# Side-chain replacements in a minibinder for an Actinomadura anti-sigma factor antagonist

The target was an anti-sigma factor antagonist from Actinomadura, possibly just one domain of the protein: MTLQNEPERSSGGTVTTDAAMTRTVHRSTWEASADELQLVHRVLLNRVTLIAVAGEVDLATAPQLRAYCERHAPPESARHVVFDLSEVTFMDSSGFQILLDAHLAAARNGATVRVAALPPLVRRVFGVLRLGEHIPVHDTVRQALAAVLTAPGRARTPHRPTAQVEKTGA

The starting binder was a three-helix protein of 63 residues: PSRFSPKVRALLDNILAGWEALKSGGSPAALALAEEYFRRAEEIADNLTEEEWEELLRMIRQQ

Here is the predicted structure of the unmutated complex.
């Protein structure tokens, strides 16, 4: 006699749990909104946050992008930010405002924001709005990463050589 | 020179490979692959000498 929750099969039975975990892992790399905005990030080298944006950034979805940036690339972390926009299908002024706000906040903390892999439509609007005068634009994520890894301050005196010294424990 | 040093190229290659795997949103195997690439990148970065970091700077300035 199973306990109260024969729904264990529904609440997370073995098959459901495995399948749900697999689907959850696929979806949890990207945070999704009801309006098809998808976001994923990774902090690397304790120095840069990569954020990929997929789908549409407009008045309805911009709040989700803003909140995502605040959670995963808070300005006080002083990490550089690279926005990978290669999968953006639409972005309007509310989306561009998020990028500008992130840039200004990062700059106040000695960090940079860079955008990379702009789809043609987004690149055109960046040009019209002259956003490239404020936010560095790169053709590829590789170029943006290379630039951020050599940014003054953090690249100048990395703590990582200290970690190398600790290896002399041999 | 202006050519990529092997370590600098490997650093960027591993970061990008991990990033593409992560963005795939794919299987647990793809996520594990992304983490492995990121781990390799961090190891390379931790072992770069000051001279190798300056070499990266020269590469960027020629972009």

The site on the target included a patch of strands carrying Val40, His41, Arg42, Leu44, Leu50, Ile51, Ala52 and Asp84. A helix bearing Val141, Arg142, Leu145 and Ala146 bordered the patch, as did loops containing Thr29, Trp30, Leu45, Leu149 and Thr150. The binder laid its first helix across this surface, with its second near the target's Arg42 and Leu45 and its third near the target's Thr150.

All structures and effects on binding described here were computed, and none was measured. Each mutant was made from the working design, the best sequence up to that point, and compared with it. Replacements always refer to the binder.

## The middle of helix 1

The first mutant combined W19R and S27A. The binder's Trp19 lay against the target's Val40, His41, Arg42, Leu50, Ile51 and Ala52 and was hydrogen-bonded to its Asp84, while Ser27, in a binder loop, had no lasting contact. Predicted affinity fell sharply, and the mutant could not be placed reliably on the target. The likelier cause was W19R, which exchanged a broad aromatic ring for a flexible, charged chain in a largely nonpolar pocket.

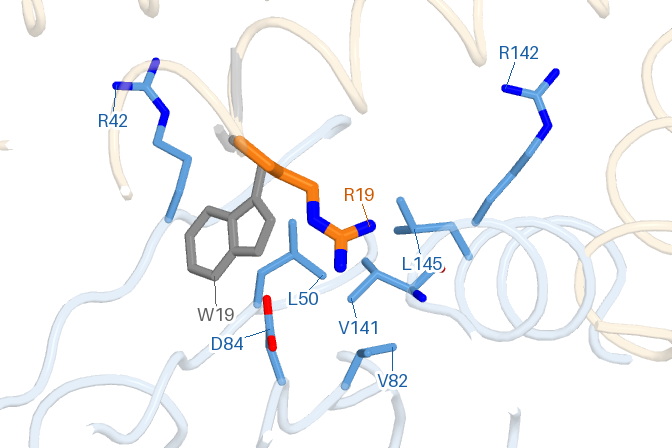
W19R, laid onto the earlier pose near the target's Arg42, Leu50 and Asp84, with the old side chain gray, the new one orange and target residues blue. Dashes in these pictures mark polar contacts in a single prediction; some don't hold up in repeat predictions, and the text doesn't count them.

W19T changed the same pocket residue, this time with L57S, which replaced a helix 3 leucine resting on the target's Thr150. This pair was also expected to reduce affinity greatly. No dependable binding mode emerged. Threonine is much too short to fill the space of a tryptophan, so both mutants suggested a need for the large ring, although neither tested position 19 alone.

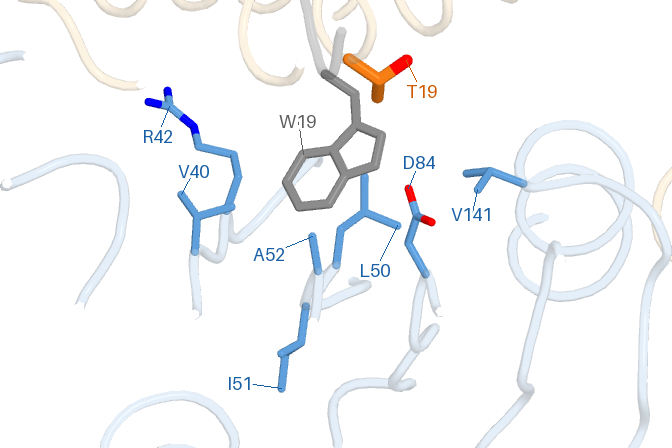
W19T, laid onto the earlier pose among the target's Val40, Leu50, Ala52 and Asp84.

Next came L16M and M59E. The binder's Leu16 touched Val141, Arg142 and Leu145 of the target helix, whereas its Met59 had no regular partner. Predicted affinity rose, and this mutant became the working design. Met16 kept the contacts with Val141 and Arg142 but not Leu145, and Glu59 stayed clear of the target. The binder's Gly26 gained a backbone hydrogen bond to the target's His26, and its Glu20 no longer sat close to the like charge of the target's Asp84. A flexible methionine may have let helix 1 settle more comfortably, but the credit could not be divided between the replacements.

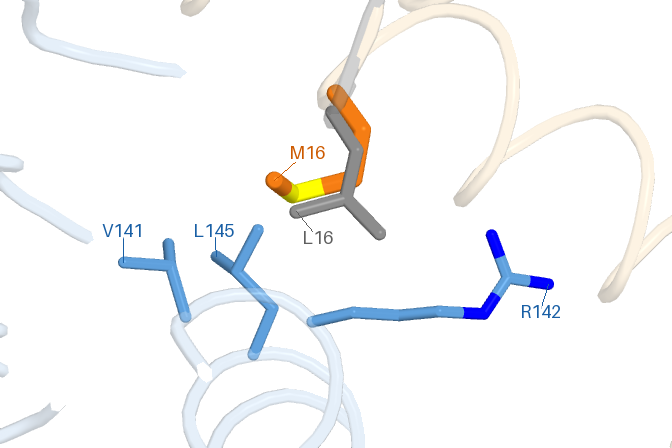
L16M beside the target's Val141, Arg142 and Leu145.

## The end of helix 1 and its neighbors

L22Q and F38L were made together. The binder's Leu22 lay on the target's Thr29 and Val40, with a backbone hydrogen bond to Thr29, and its Phe38 covered the target's Arg42 and Leu44. The combination was expected to hurt badly, and the model settled on no convincing complex. One nonpolar contact had become polar and another smaller, and either could have loosened the interface.

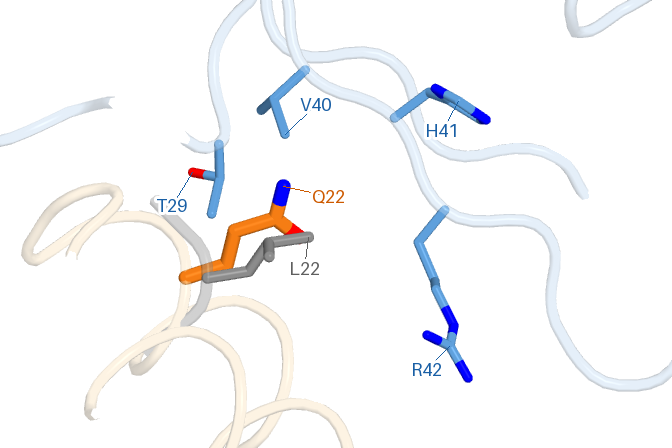
L22Q, laid onto the earlier pose near the target's Thr29, Val40 and Arg42.

L22E then altered the leucine on the target's Thr29 and Val40 by itself. The result was a steep fall in predicted affinity. Glu22 still touched Val40 and formed a salt bridge with the target's Arg42, but it lost Thr29. The bond from the binder's Gly26 to the target's His26 also disappeared, as did contacts of the binder's Phe4 and Leu12 with the target helix. The new ion pair apparently could not repay the cost of putting a carboxylate where a nonpolar side chain had fitted.

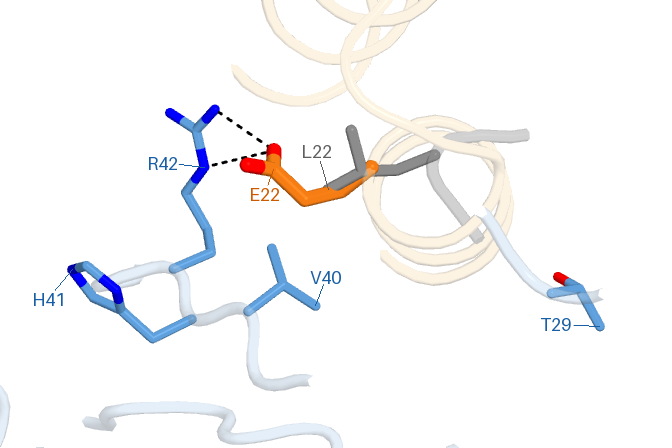
L22E with the target's Thr29, Val40 and Arg42.

Another mutant carried K23F and A41M. The binder's Lys23 lay along the target's Trp30 and Ala52, formed a salt bridge with Asp84 and made backbone hydrogen bonds with Arg27 and Trp30. The binder's Ala41 only grazed the target's Leu45. Predicted affinity dropped a long way, and the binder's position became uncertain. Phenylalanine could supply nonpolar surface but no charge to pair with Asp84, a plausible cause, though the bulkier Met41 may have contributed.

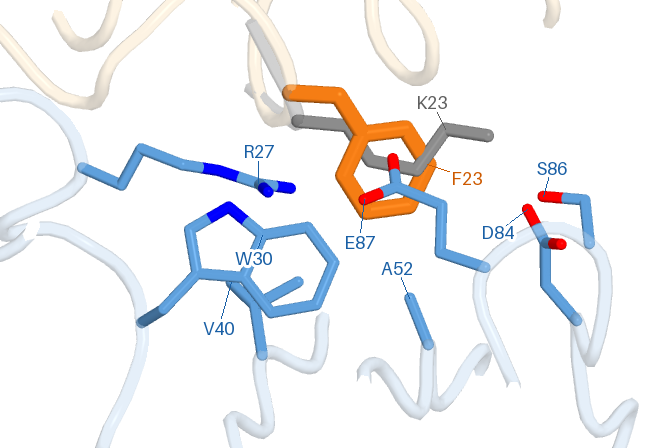
K23F, laid onto the earlier pose near the target's Trp30, Ala52 and Asp84.

L12A and L22F changed opposite ends of the helix 1 contact. The binder's Leu12 touched the target's Arg142, Leu145, Ala146 and Leu149, and its Leu22 sat on the target's Thr29 and Val40. Together they were expected to reduce affinity severely. Ala12 merely brushed Arg142, while Phe22 retained the leucine's contacts and reached the target's Arg42. The binder's Gly26 lost its bond, and its Glu20 again approached the target's Asp84. The space vacated at position 12 was the more obvious defect, but crowding by Phe22 could not be excluded.

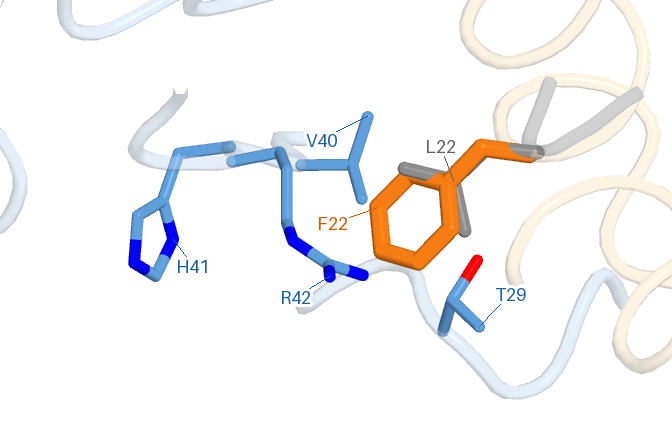
L22F with the target's Thr29, Val40 and Arg42.

## The face toward the target helix

L12I and D13E were both conservative replacements, affecting the leucine on the target's Arg142, Leu145, Ala146 and Leu149 and the aspartate salt-bridged to that arginine. Predicted affinity fell. Ile12 touched only Arg142, Glu13 made slight contact without the bridge, and the binder's Gly26 lost its hydrogen bond. Branching and length probably mattered here, since preserving nonpolar character and charge did not preserve the contacts.

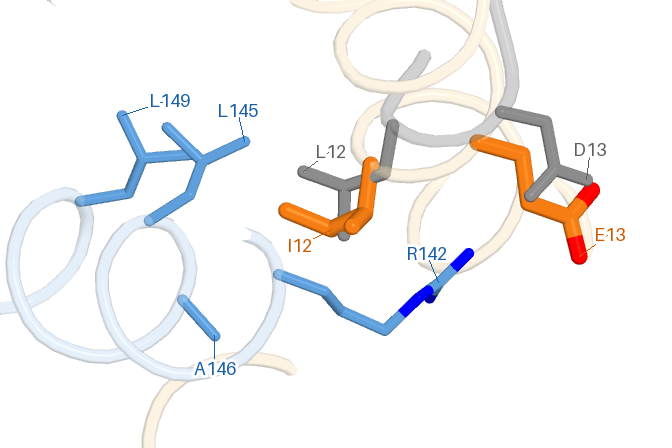
L12I and D13E facing the target's Arg142, Leu145, Ala146 and Leu149.

M16Q was paired with L31R. The binder's Met16 rested on the target's Val141 and Arg142, and its Leu31 on the target's Thr29. This mutant was expected to reduce affinity. It was modelled in a different pose, with Gln16 just reaching the target's Ser93 and Arg31 making no consistent contact. Glutamine is close to methionine in size, so its polarity may have been the difficulty, though the arginine could also have displaced the binder.

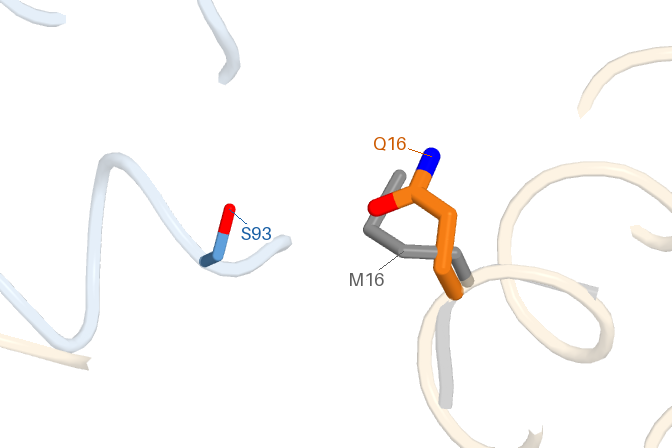
M16Q and the target's Ser93, with the old binder laid onto the new pose.

R9T and L11R lay earlier in helix 1, where Arg9 skimmed the target's Arg142 and Leu11 touched the target's Leu45 and Leu149. The pair was expected to hurt. Thr9 remained a marginal contact, while Arg11 kept Leu45, lost Leu149 and came near the target's Arg47. The binder's Phe4 picked up the target's Thr150, but its Leu57 let go of that residue and its Gly26 lost the backbone bond. Repulsion between Arg11 and Arg47 was a reasonable explanation.

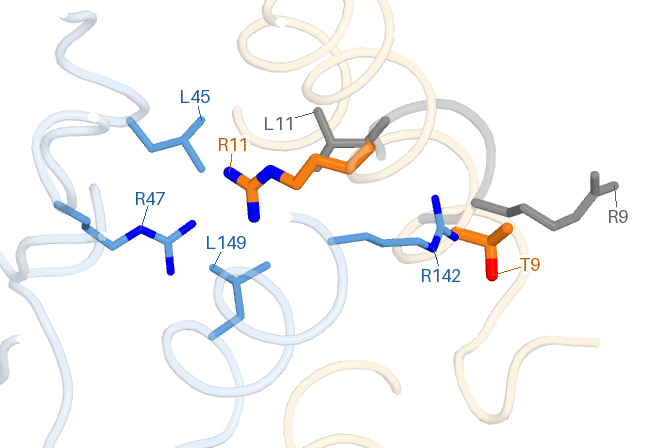
L11R and R9T near the target's Leu45, Arg47, Arg142 and Leu149.

## The margins of the interface

K23A shortened the lysine that met the target's Trp30, Ala52 and Asp84, and L57M replaced the leucine on the target's Thr150. A large fall in predicted affinity followed, with no trustworthy placement of the binder. Alanine offered neither the lysine's long stem nor its charge, which made K23A the stronger suspect.

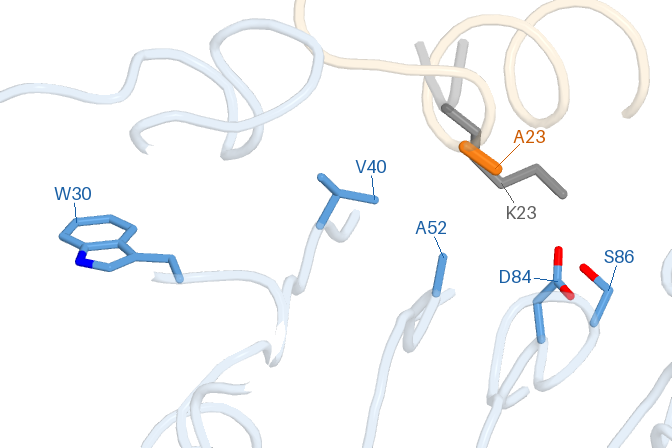
K23A near the target's Trp30, Ala52 and Asp84.

I60A, made alone, trimmed a helix 3 isoleucine that also touched the target's Thr150. It was expected to enhance affinity and was carried into the working design. Ala60 lay against the target's Ala146 and Ala147 instead. The small side chain probably let helix 3 approach this flat stretch more closely. The gain came even though the binder's Leu22 and Gly26 lost their backbone hydrogen bonds to the target.

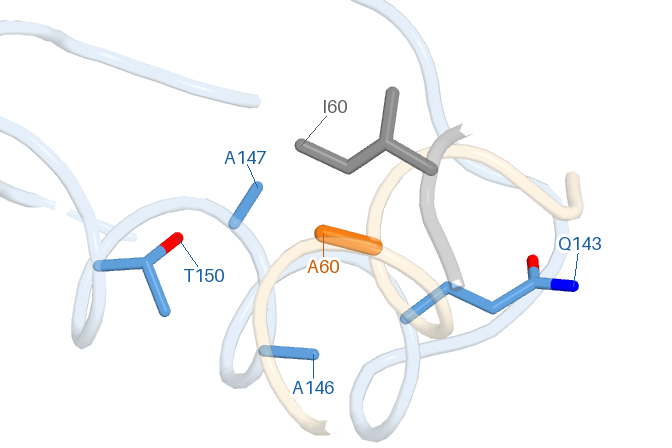
I60A with the target's Ala146, Ala147 and Thr150, the old binder laid onto the new pose.

S27I and Q63H changed a loop residue that lightly touched the target's Val25 and the terminal glutamine that lay on the target's His138. Predicted affinity was essentially unchanged, and the working design stayed as it was. Neither new residue held a contact, suggesting that these peripheral interactions had been worth little.

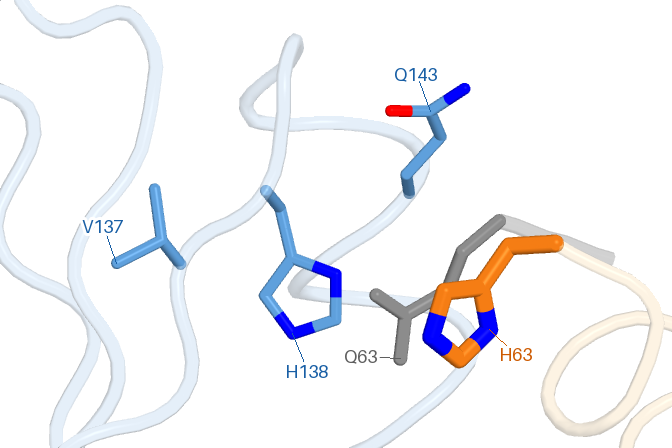
Q63H near the target's Val137, His138 and Gln143.

## The contact faces of helices 1 and 2

I15K was combined with D46E. The binder's Ile15 lay against the target's Leu145, while its Asp46 had no steady partner. The mutant was expected to hurt greatly and yielded no reliable complex. Placing a charged lysine among the target's leucines seemed a likelier cause than lengthening an acidic side chain outside the interface.

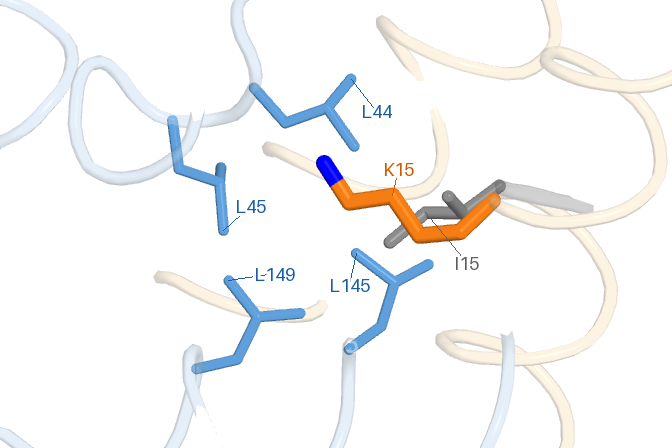
I15K near the target's Leu44, Leu45, Leu145 and Leu149.

K23E, on its own, reversed the charge of the lysine that lay on the target's Trp30 and Ala52 and paired with its Asp84. Predicted affinity fell steeply, and the binding mode could no longer be defined. Glutamate would set one negative charge against another. With the phenylalanine and alanine mutants, this pointed to a need for positive charge at position 23.

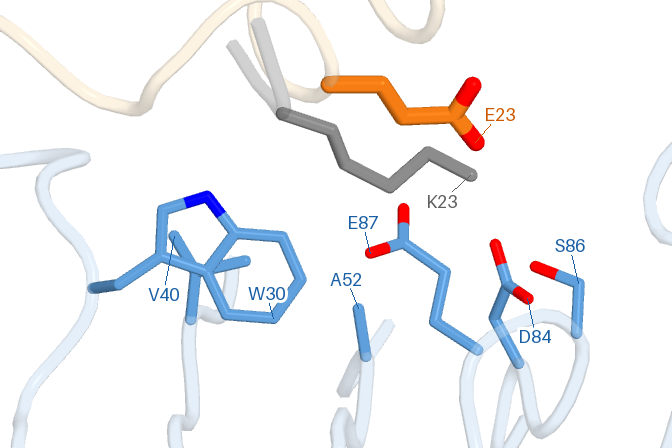
K23E, laid onto the earlier pose near the target's Trp30, Asp84 and Glu87.

L31E introduced an acid in helix 2, at a leucine that by then touched the target's Val25. It was expected neither to help nor to hurt appreciably, and was not kept. Glu31 hydrogen-bonded to the target's Ser28 and lay on its Thr29, and the binder's Leu22 recovered its backbone bond to Thr29. At this edge, polar contacts seemed able to substitute for a nonpolar one.

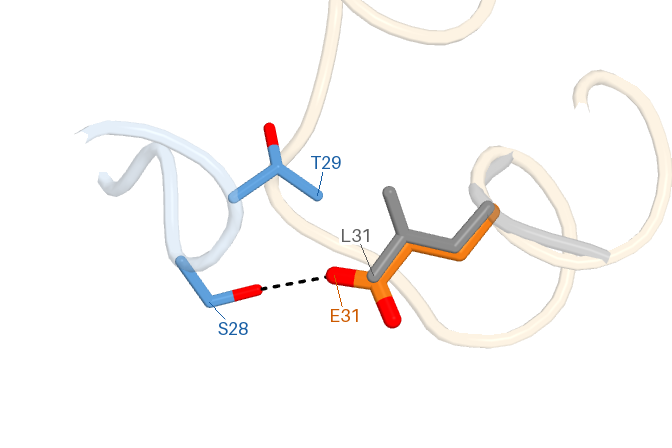
L31E with the target's Ser28 and Thr29, the old binder laid onto the new pose.

M16H and A45L replaced the methionine on the target's Val141 and Arg142 and an alanine that touched the target's Leu45. Predicted affinity declined. His16 made no lasting contact, although the binder's Trp19 now reached Val141, and the new leucine simply kept the alanine's partner. As with glutamine, a polar residue at position 16 appeared ill suited to the target helix, though neither was tested alone.

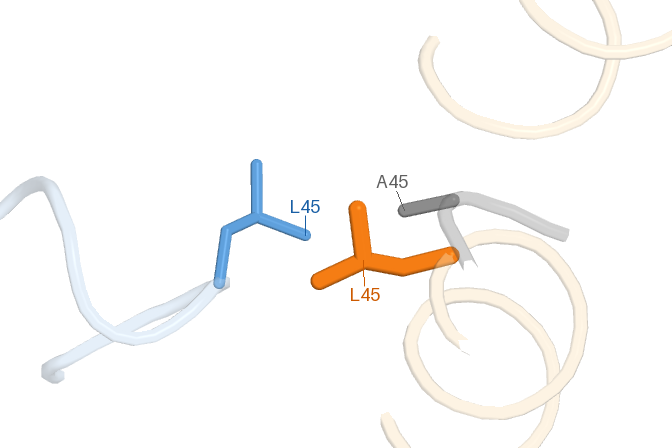
The binder's A45L replacement beside the target's Leu45.

## Around the target's helix and Leu45 and Thr150 loops

L12Y enlarged the binder leucine then touching the target's Arg142 and Ala146, and E42K reversed the charge of a glutamate lying on the target's Leu45. These were expected to reduce affinity drastically, and no credible pose was found. Tyrosine may have been too bulky, or lysine unwelcome near the target's arginines. Leucine thus remained the best-supported choice at position 12, although every alternative had come with a second replacement.

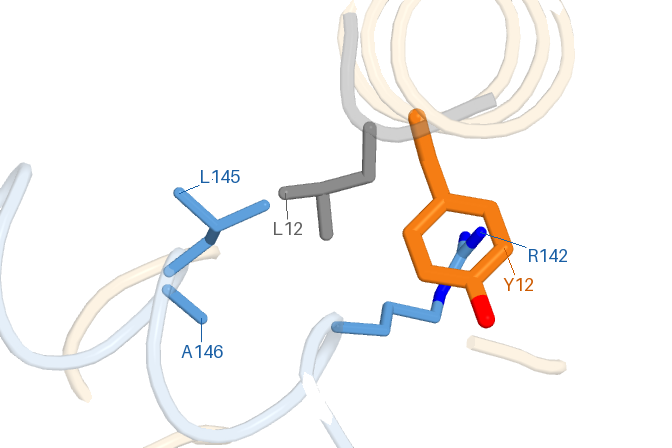
L12Y, laid onto the earlier pose near the target's Arg142, Leu145 and Ala146.

L48M altered a binder loop residue with no regular target contact, and L57G removed the side chain resting on the target's Thr150. Predicted affinity rose, and the mutant became the working design. Neither Met48 nor Gly57 touched the target consistently, so the contacts did not explain the gain. The result did suggest that the earlier losses with L57S and L57M arose mainly from the accompanying replacements at positions 19 and 23.

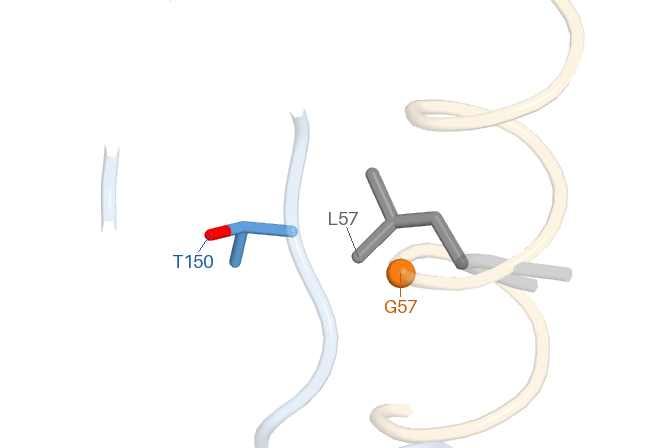
L57G near the target's Thr150.

## What the target wants from a binder

The best design carried L16M, L48M, L57G, M59E and I60A: PSRFSPKVRALLDNIMAGWEALKSGGSPAALALAEEYFRRAEEIADNMTEEEWEELGREARQQ

Its predicted affinity was far above that of the starting binder, and its interface was modelled with confidence.

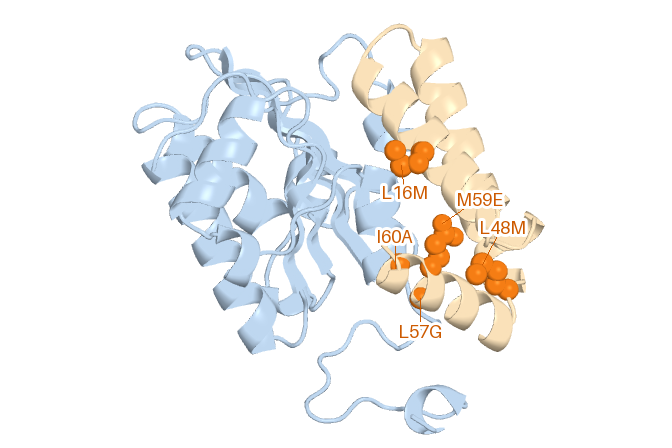
The final complex, with the target pale blue, the binder pale orange and side chains that differ from the start as orange spheres.

The predictions favored an interface carried by helix 1. They called for a tryptophan at position 19 to fill the pocket among the target's strands, and a lysine at 23 to lie along the target's Trp30 and pair with its Asp84. Around these they favored nonpolar side chains of moderate size: leucine at 12 and 22, isoleucine at 15 and methionine at 16. The binder's Asp13 and Glu35 paired with the target's Arg142 and Arg42, respectively, and its Phe38 covered the target's Leu44. On helix 3, alanine was preferred to isoleucine at 60, and position 57 needed no side chain.

The predictions argued against polar or charged residues at positions 15, 16 and 22, even where a salt bridge could form, and against positive charge near the target's Arg47 or loss of the positive charge facing its Asp84. The evidence was firmest for positions 22, 23 and 60, where the deciding replacements were made singly. Peripheral positions 27, 31 and 63 tolerated some change with little predicted effect.